Designing a minibinder against adenosine kinase

The target is adenosine kinase, the enzyme that phosphorylates adenosine to make AMP. The sequence used here may cover only part of the protein. The site is mostly helical, with some strand and loop, and mixes nonpolar surface with polar and charged side chains.

Target sequence: IVVPSFQGFFLTVSLESILKVAKHASENNKLFCMNLSAPFICQFFKDNLMQVMPYVDVLFGNETTKDIKEIVRKAQALPKDNKKRQRVVVITQGKDETVMAQSDKIETFPVVKTDPKYIVDTNGAGDAFVGGFLSELVQEQPLDQCVKAAHYAANVIIQRAGCSFPEKPDFK

Starting binder, 70 residues: GPPSSEARRRAHLAFARSLLRILRVMAAFGVRSTPAMISLYNLAKDMLDGNRALTPEEIEELEERLIRFN

Predicted structure:
């Protein structure tokens, strides 16, 4: 039972709609996910973000920084409305390792390096990451398996024109 | 101040594009499509085909479909 991920850009124009859906998910113990597509969202729309954060069960982001583990821990620790779910924070760092906070653990996951000559278009990488992650999550797979699927999906989509995705991926 | 009409359209199209990508990936992984997922997919596709933002009525429908999904 999963509510689809909302893009951070939607915060800039539709906060009321996001809150309506997020509150419903919390009240009904449904999963609510959010993807912070770009760091500028945190800088310029912090008040809007902080209003939604209590309802976020899985937070996706993309940011490369030396203090990523501190950032991930702080985001995980923010107040949460649905006490039946602990927040998971998953931040990608491009070619550098992905960092995930869950429970009392912070884990890192190396990214498969892709030869730059096979990279066609990176615009869909974040969405594919979320799609792969959620695909395993809704099938109740362990979170480390969710990250593996997310990395696989992101790697596949960046090597295809128009950010298309194959109908029969070879993920195991 | 309030976002411009063009800024709102761009944000709605970015949301639609992301939603389609996520749903397509999930389908490829074998996640079974529900009527709610199919409805969201079709709405997102219509937005992109028409290069348009959601109307206020469509926003209310989106909210209701997401709320009633479960």
């Amino acid at each position: 039972i999963v509510v689809p991920s909302f893009q951070g850009f939607f915060l800039t124009v539709s906060l009321e709609s996001i809150l309506k859906v997020a509150k419903h998910a919390s009240e009904n113990n449904k999963l609510f996910c959010m993807n912070l597509s770009a760091p500028f969202i945190c800088q310029f729309f912090k008040d809007n973000l902080m209003q939604v954060m209590p309802y976020v069960d899985v937070l996706f982001g993309n940011e490369t920084t030396k203090d990523i583990k501190e950032i991930v821990r702080k985001a995980q620790a923010l107040p949460k409305d649905n006490k039946k779910r602990q927040r998971v924070v998953v931040i990608t760092q491009g070619k550098d390792e992905t960092v995930m906070a869950q429970s009392d653990k912070i884990e890192t996951f190396p990214v498969v390096k892709t030869d730059p000559k096979y990279i066609v278009d990176t615009n869909g990488a974040g969405d594919a990451f979320v799609g792969g992650f959620l695909s395993e999550l809704v099938q109740e797979q362990p979170l480390d398996q969710c990250v593996k699927a997310a990395h696989y999906a992101a790697n596949v989509i960046i090597q295809r024109a128009g950010c298309s995705f194959p109908e029969k991926p070879d993920f195991k | 101040g309030p976002p411009s009409s063009e800024a709102r359209r761009r944000a709605h199209l970015a949301f639609a594009r992301s939603l389609l990508r996520i749903l397509r990936v999930m389908a490829a992984f074998g996640v079974r499509s529900t009527p709610a997922m199919i409805s969201l997919y079709n709405l997102a596709k219509d937005m992109l085909d028409g290069n348009r933002a959601l109307t206020p009525e469509e926003i209310e429908e989106l909210e209701e479909r997401l709320i009633r999904f479960n």

All structures and shifts in binding described here come from computation, not experiment. Each design applies one or more swaps to the current lead, the best binder so far, beginning with the starting sequence. Swaps always refer to binder residues.

Is F29V any cause for concern?

Prediction: No, it seems to leave binding alone. In the binder's first helix, F29 rests against target G132, S135, A149, Y152, A153, F165 and F171. The smaller valine reaches only target S135. The contacts do not explain why this costs so little, and the current lead stays.

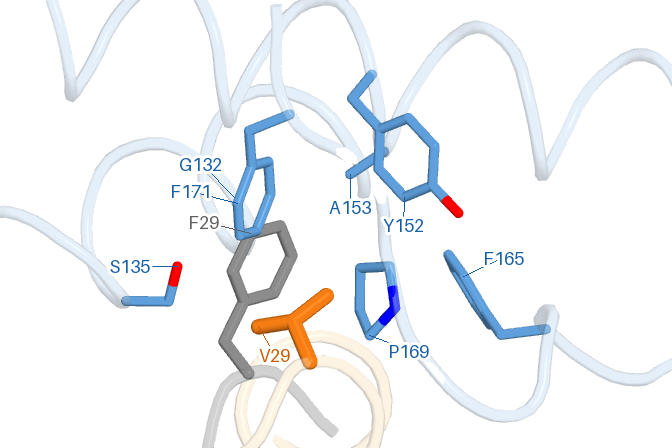
F29V near target S135, Y152, F165 and F171, with the old side chain gray, the new one orange and target residues blue. Throughout, dashed lines are the polar contacts of just the one model drawn; the text follows the consensus of the predictions, so the two can differ.

If only improvements qualify, does R8Y with H12I and A28P make the cut?

Prediction: It doesn't; expected binding falls sharply. Binder Y8 keeps arginine's contact with target V13, but I12 loses histidine's contact with target F10. Binder P28 adds target P166 and E167 to alanine's neighbors, F165 and P169. Proline lacks a backbone hydrogen-bond donor and may disturb the first helix, though no swap is isolated here.

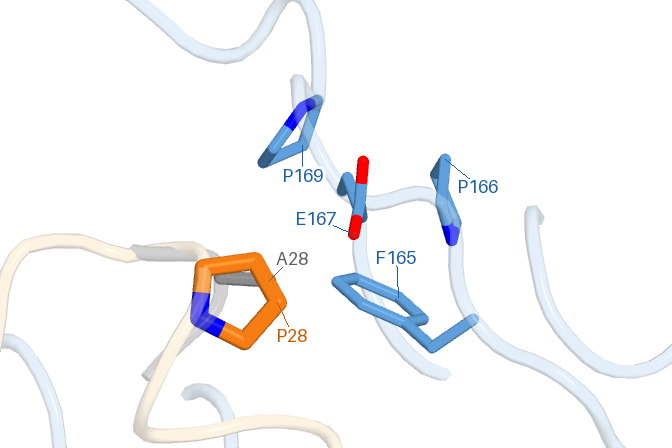
A28P beside target F165, P166, E167 and P169.

What is the verdict on R8H, L19I and E63K: tighter, looser or the same?

Prediction: Looser. Binder positions 8 and 19 let go of target V13 and P4, respectively. In the third helix, binder E63 hydrogen-bonds to target S17 and forms a salt bridge with target K20. Lysine loses both bonds and puts two positive charges close together, which plausibly contributes to the decline.

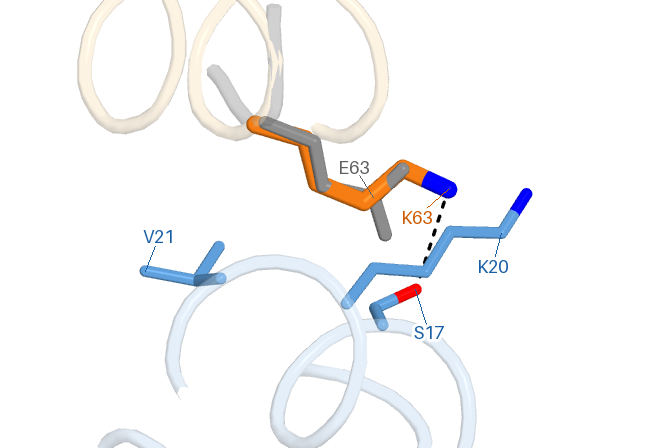
E63K with target S17, K20 and V21.

Could L48I be a favorable swap?

Prediction: Neutral, neither favorable nor harmful. Position 48 sits in the binder's second helix, where neither leucine nor its isomer makes lasting contact with the target. That probably accounts for the result, and the swap is not kept.

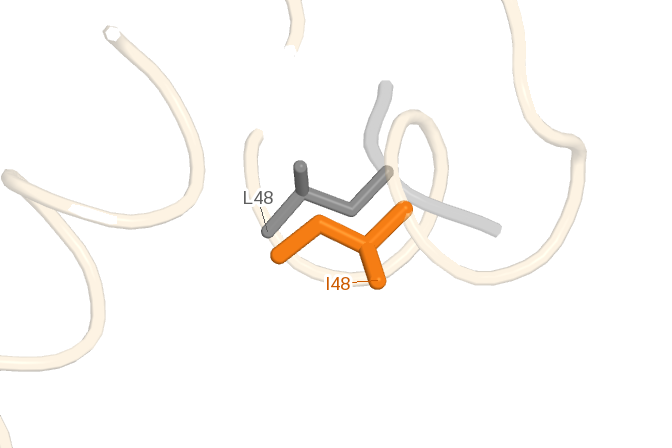
L48I, with no target residue near enough to draw.

Are R8F, R21H and M26Y likely to strengthen binding?

Prediction: No, they probably weaken it greatly. Binder position 8 still touches target V13. Binder H21 replaces arginine's salt bridge to target D127 with a hydrogen bond. Binder Y26 stays against target G131 and L134, exchanges V138 for S135, and hydrogen-bonds to the backbone of target V3. Rigid rings may fit this helix face less well than flexible chains, but their separate effects are unknown.

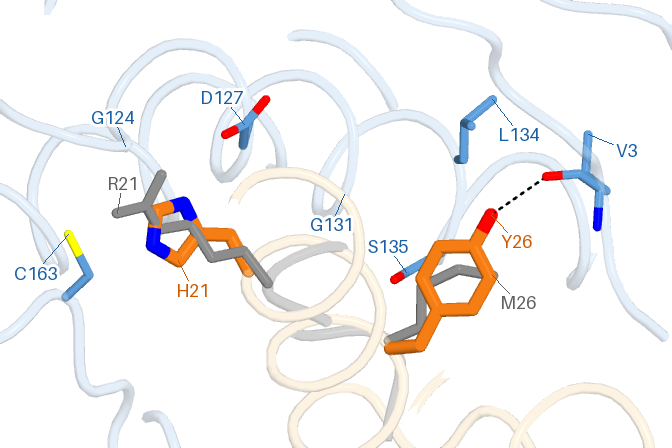
R21H and M26Y among target V3, D127, G131, L134 and S135.

Should A14V, F15A and I67L worry us?

Prediction: No, binding should stay about level. Shrinking binder F15 gives up target F6 and F10 for a contact with F9, while binder V14 has no stable partner. Binder L67 keeps target H24 and trades K20 for V21. Binder L19 picks up target F6, perhaps offsetting the missing ring. The current lead is unchanged.

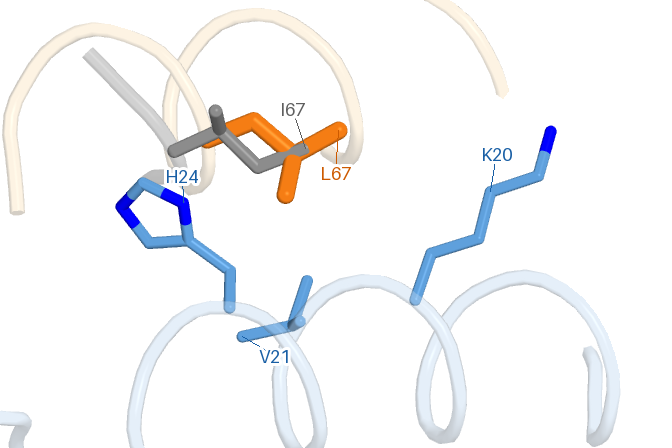
I67L beside target K20, V21 and H24.

On a budget reserved for better binders, does A11L qualify?

Prediction: It doesn't; modelled binding is flat. In the first helix, alanine sits against target V13, whereas the longer leucine meets target T12 and F40. One set of contacts appears to substitute for the other.

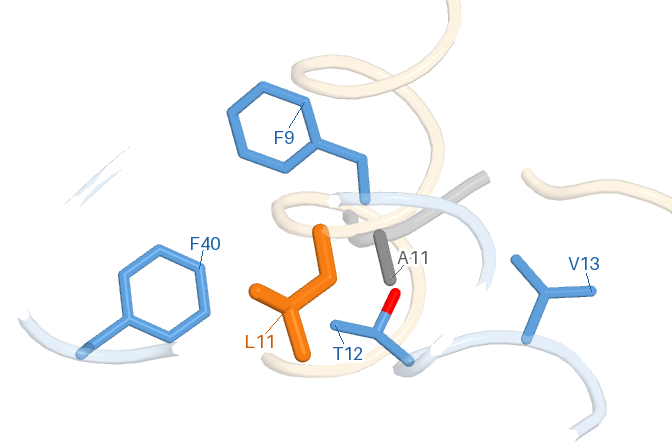
A11L with target F9, T12, V13 and F40.

Tighter, looser or unchanged: where do R8D, V31K and L40A leave binding?

Prediction: Looser. Binder D8 only grazes target V13, where arginine lies snugly, and A40 loses leucine's faint contact with target P4. In the loop after the first helix, binder V31 nestles against target S135 and V138, while lysine holds neither. A long, charged chain may suit that spot poorly, although the other swaps could also contribute.

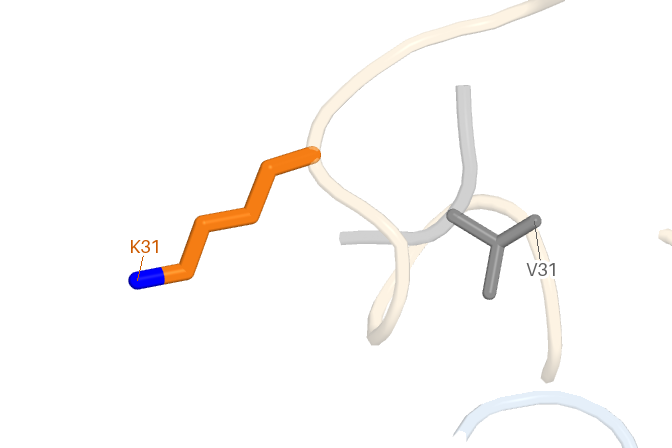
V31K, with the old binder overlaid on the new pose and no target residue close enough to show.

Would F29M count as favorable for binding?

Prediction: Yes, favorable, and this design becomes the current lead. Methionine retains target S135, A149 and Y152 while giving up the ring's contacts with target G132, A153, F165 and F171. The gain belongs to this single swap, yet it brings no added contacts. One reading is that a flexible nonpolar chain settles more comfortably than phenylalanine while reaching surface that valine cannot.

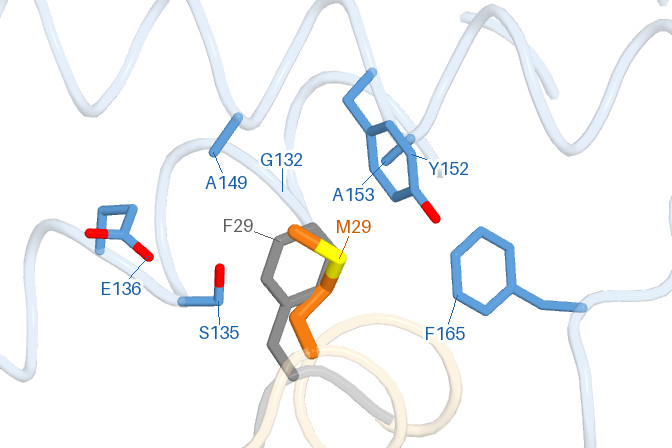
F29M among target G132, S135, A149, Y152 and F165.

Is stronger binding likely from A11E, S18K and L23E?

Prediction: No, it is probably far weaker. Binder E11 loses alanine's packing against target F9 and V13. Binder K18 gains a salt bridge to target D127 but forfeits serine's hydrogen bonds to target Q7 and D127. Binder E23 drops leucine's contact with target F171. Placing charges at formerly nonpolar positions may cost more than the new bridge returns.

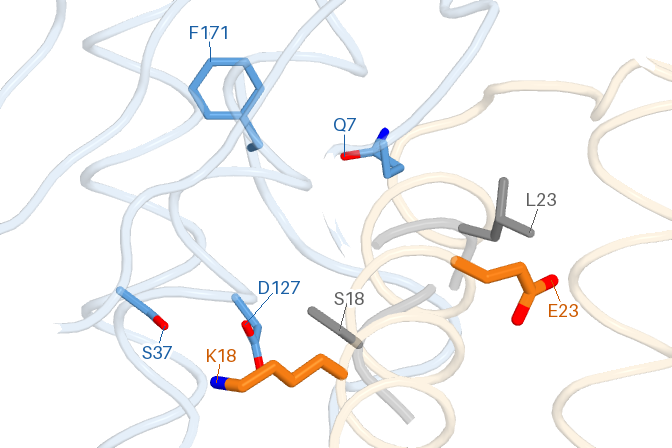
S18K and L23E with target Q7, S37, D127 and F171.

Is there reason to worry about L23V, I38T and E63K?

Prediction: Yes, binding is expected to worsen greatly. The binder shifts on the target, and its V23 misses target F171, which leucine reaches. Binder K63 loses glutamate's bonds to target S17 and K20, while position 38 has no steady target partner before or after. The charge reversal is again a suspect, though it never appears alone.

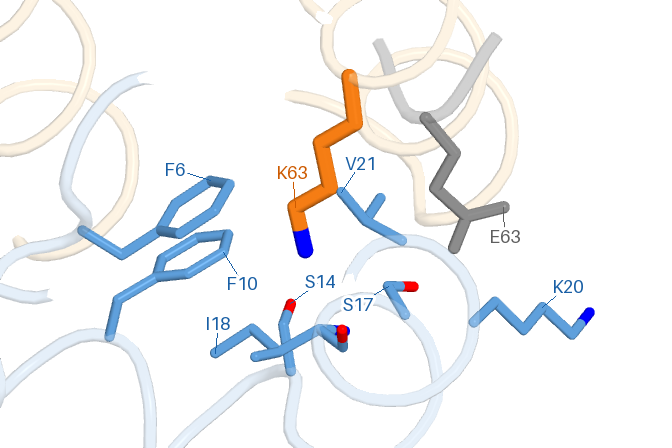
E63K near target F10, S17, K20 and V21.

Do R21S, F69W and N70Y qualify if the requirement is improved binding?

Prediction: They don't; computed binding hardly moves. Binder S21 loses arginine's salt bridge to target D127. At the binder's tail, W69 extends phenylalanine's contact with target V3 to V2 and P4. Binder Y70 keeps target K30 and exchanges I1 for P4, H24 and A25. The broader aromatic packing may balance the lost bridge, or both may matter little.

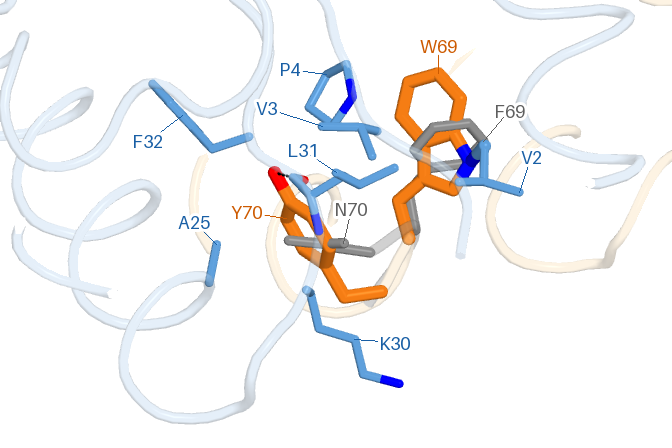
N70Y and F69W beside target V2, V3, P4, A25 and K30.

What is the call on P3L: tighter, looser or the same?

Prediction: The same. Proline in the binder's opening loop leans on target V13, whereas leucine only brushes target T12 and V13. This contact seems to contribute little, and the current lead stands.

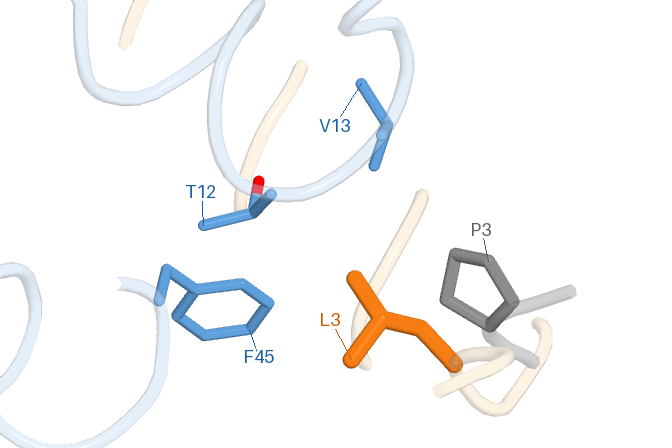
P3L with target T12, V13 and F45.

Taken together, are A14R, I59L and L62I favorable?

Prediction: Yes, favorable, and all three join F29M in the current lead. Binder A14 merely skims target Q7, while arginine lies against target F9. In the third helix, binder L59 turns isoleucine's light touch on target S17 into packing against F10 and S17, and binder I62 loses a marginal contact with target F10. Elsewhere, binder H12 gains a hydrogen bond to target S14, and binder L54 reaches target F10. Better coverage of this aromatic patch may explain the gain, but no single swap can claim it.

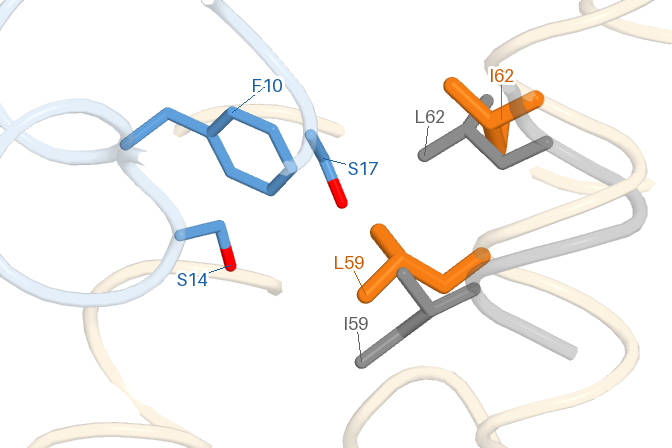
I59L and L62I near target F10, S14 and S17.

Are R21Q, V25I and I67V likely to tighten binding?

Prediction: No, they are probably neutral, and they are not kept. Binder Q21 gives up the salt bridge to target D127 but hydrogen-bonds to the backbone of target C163. Binder I25 meets the same target residues as valine: A128, G131 and F165. Binder V67 retains target H24 and K30 and adds V21. These modest exchanges appear to preserve the fit.

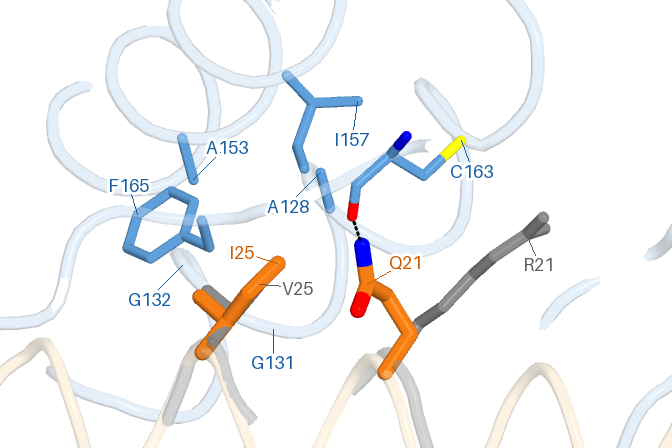
V25I and R21Q among target A128, G131, C163 and F165.

The best design overall carries A14R, F29M, I59L and L62I. It is predicted to bind far better than the starting binder, and its interface is modelled with confidence.

Final binder: GPPSSEARRRAHLRFARSLLRILRVMAAMGVRSTPAMISLYNLAKDMLDGNRALTPEELEEIEERLIRFN

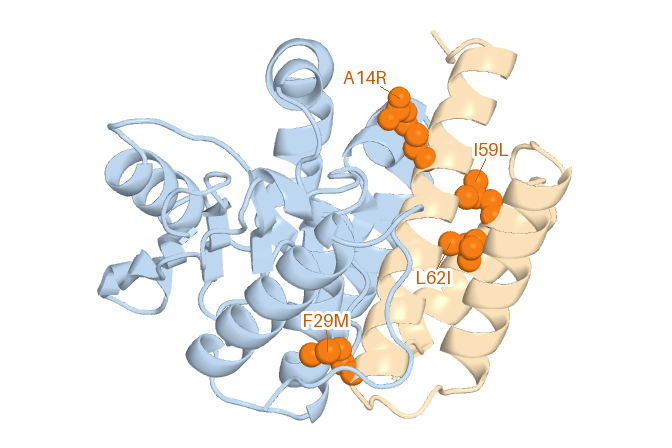
The final complex, with the target pale blue, the binder pale orange and side chains that differ from the start as orange spheres.

For this target, the predictions favor a first helix with a nonpolar face, laying binder I22, V25, M26 and M29 along the target helix that includes D127 through V138, with binder V31 just beyond. Methionine is the preferred residue of those tried at position 29, and the only gain traced to one swap. Around target F9 and F10, the favored arrangement uses binder H12, R14, F15, L54 and L59, whose rings and long chains supply packing.

The favored polar pairings are binder S18 with target Q7 and D127, and an acidic residue at binder position 63 facing target S17 and K20. Binder R21 bridges to target D127, although some designs hold level without it.

The predictions argue against lysine at binder position 63, replacing binder R8 or L23, proline at 28, and added charge at 11, 18 or 31. Histidine at 21 with tyrosine at 26 also fares poorly. Each of these warnings comes from combined swaps, so the individual causes remain uncertain.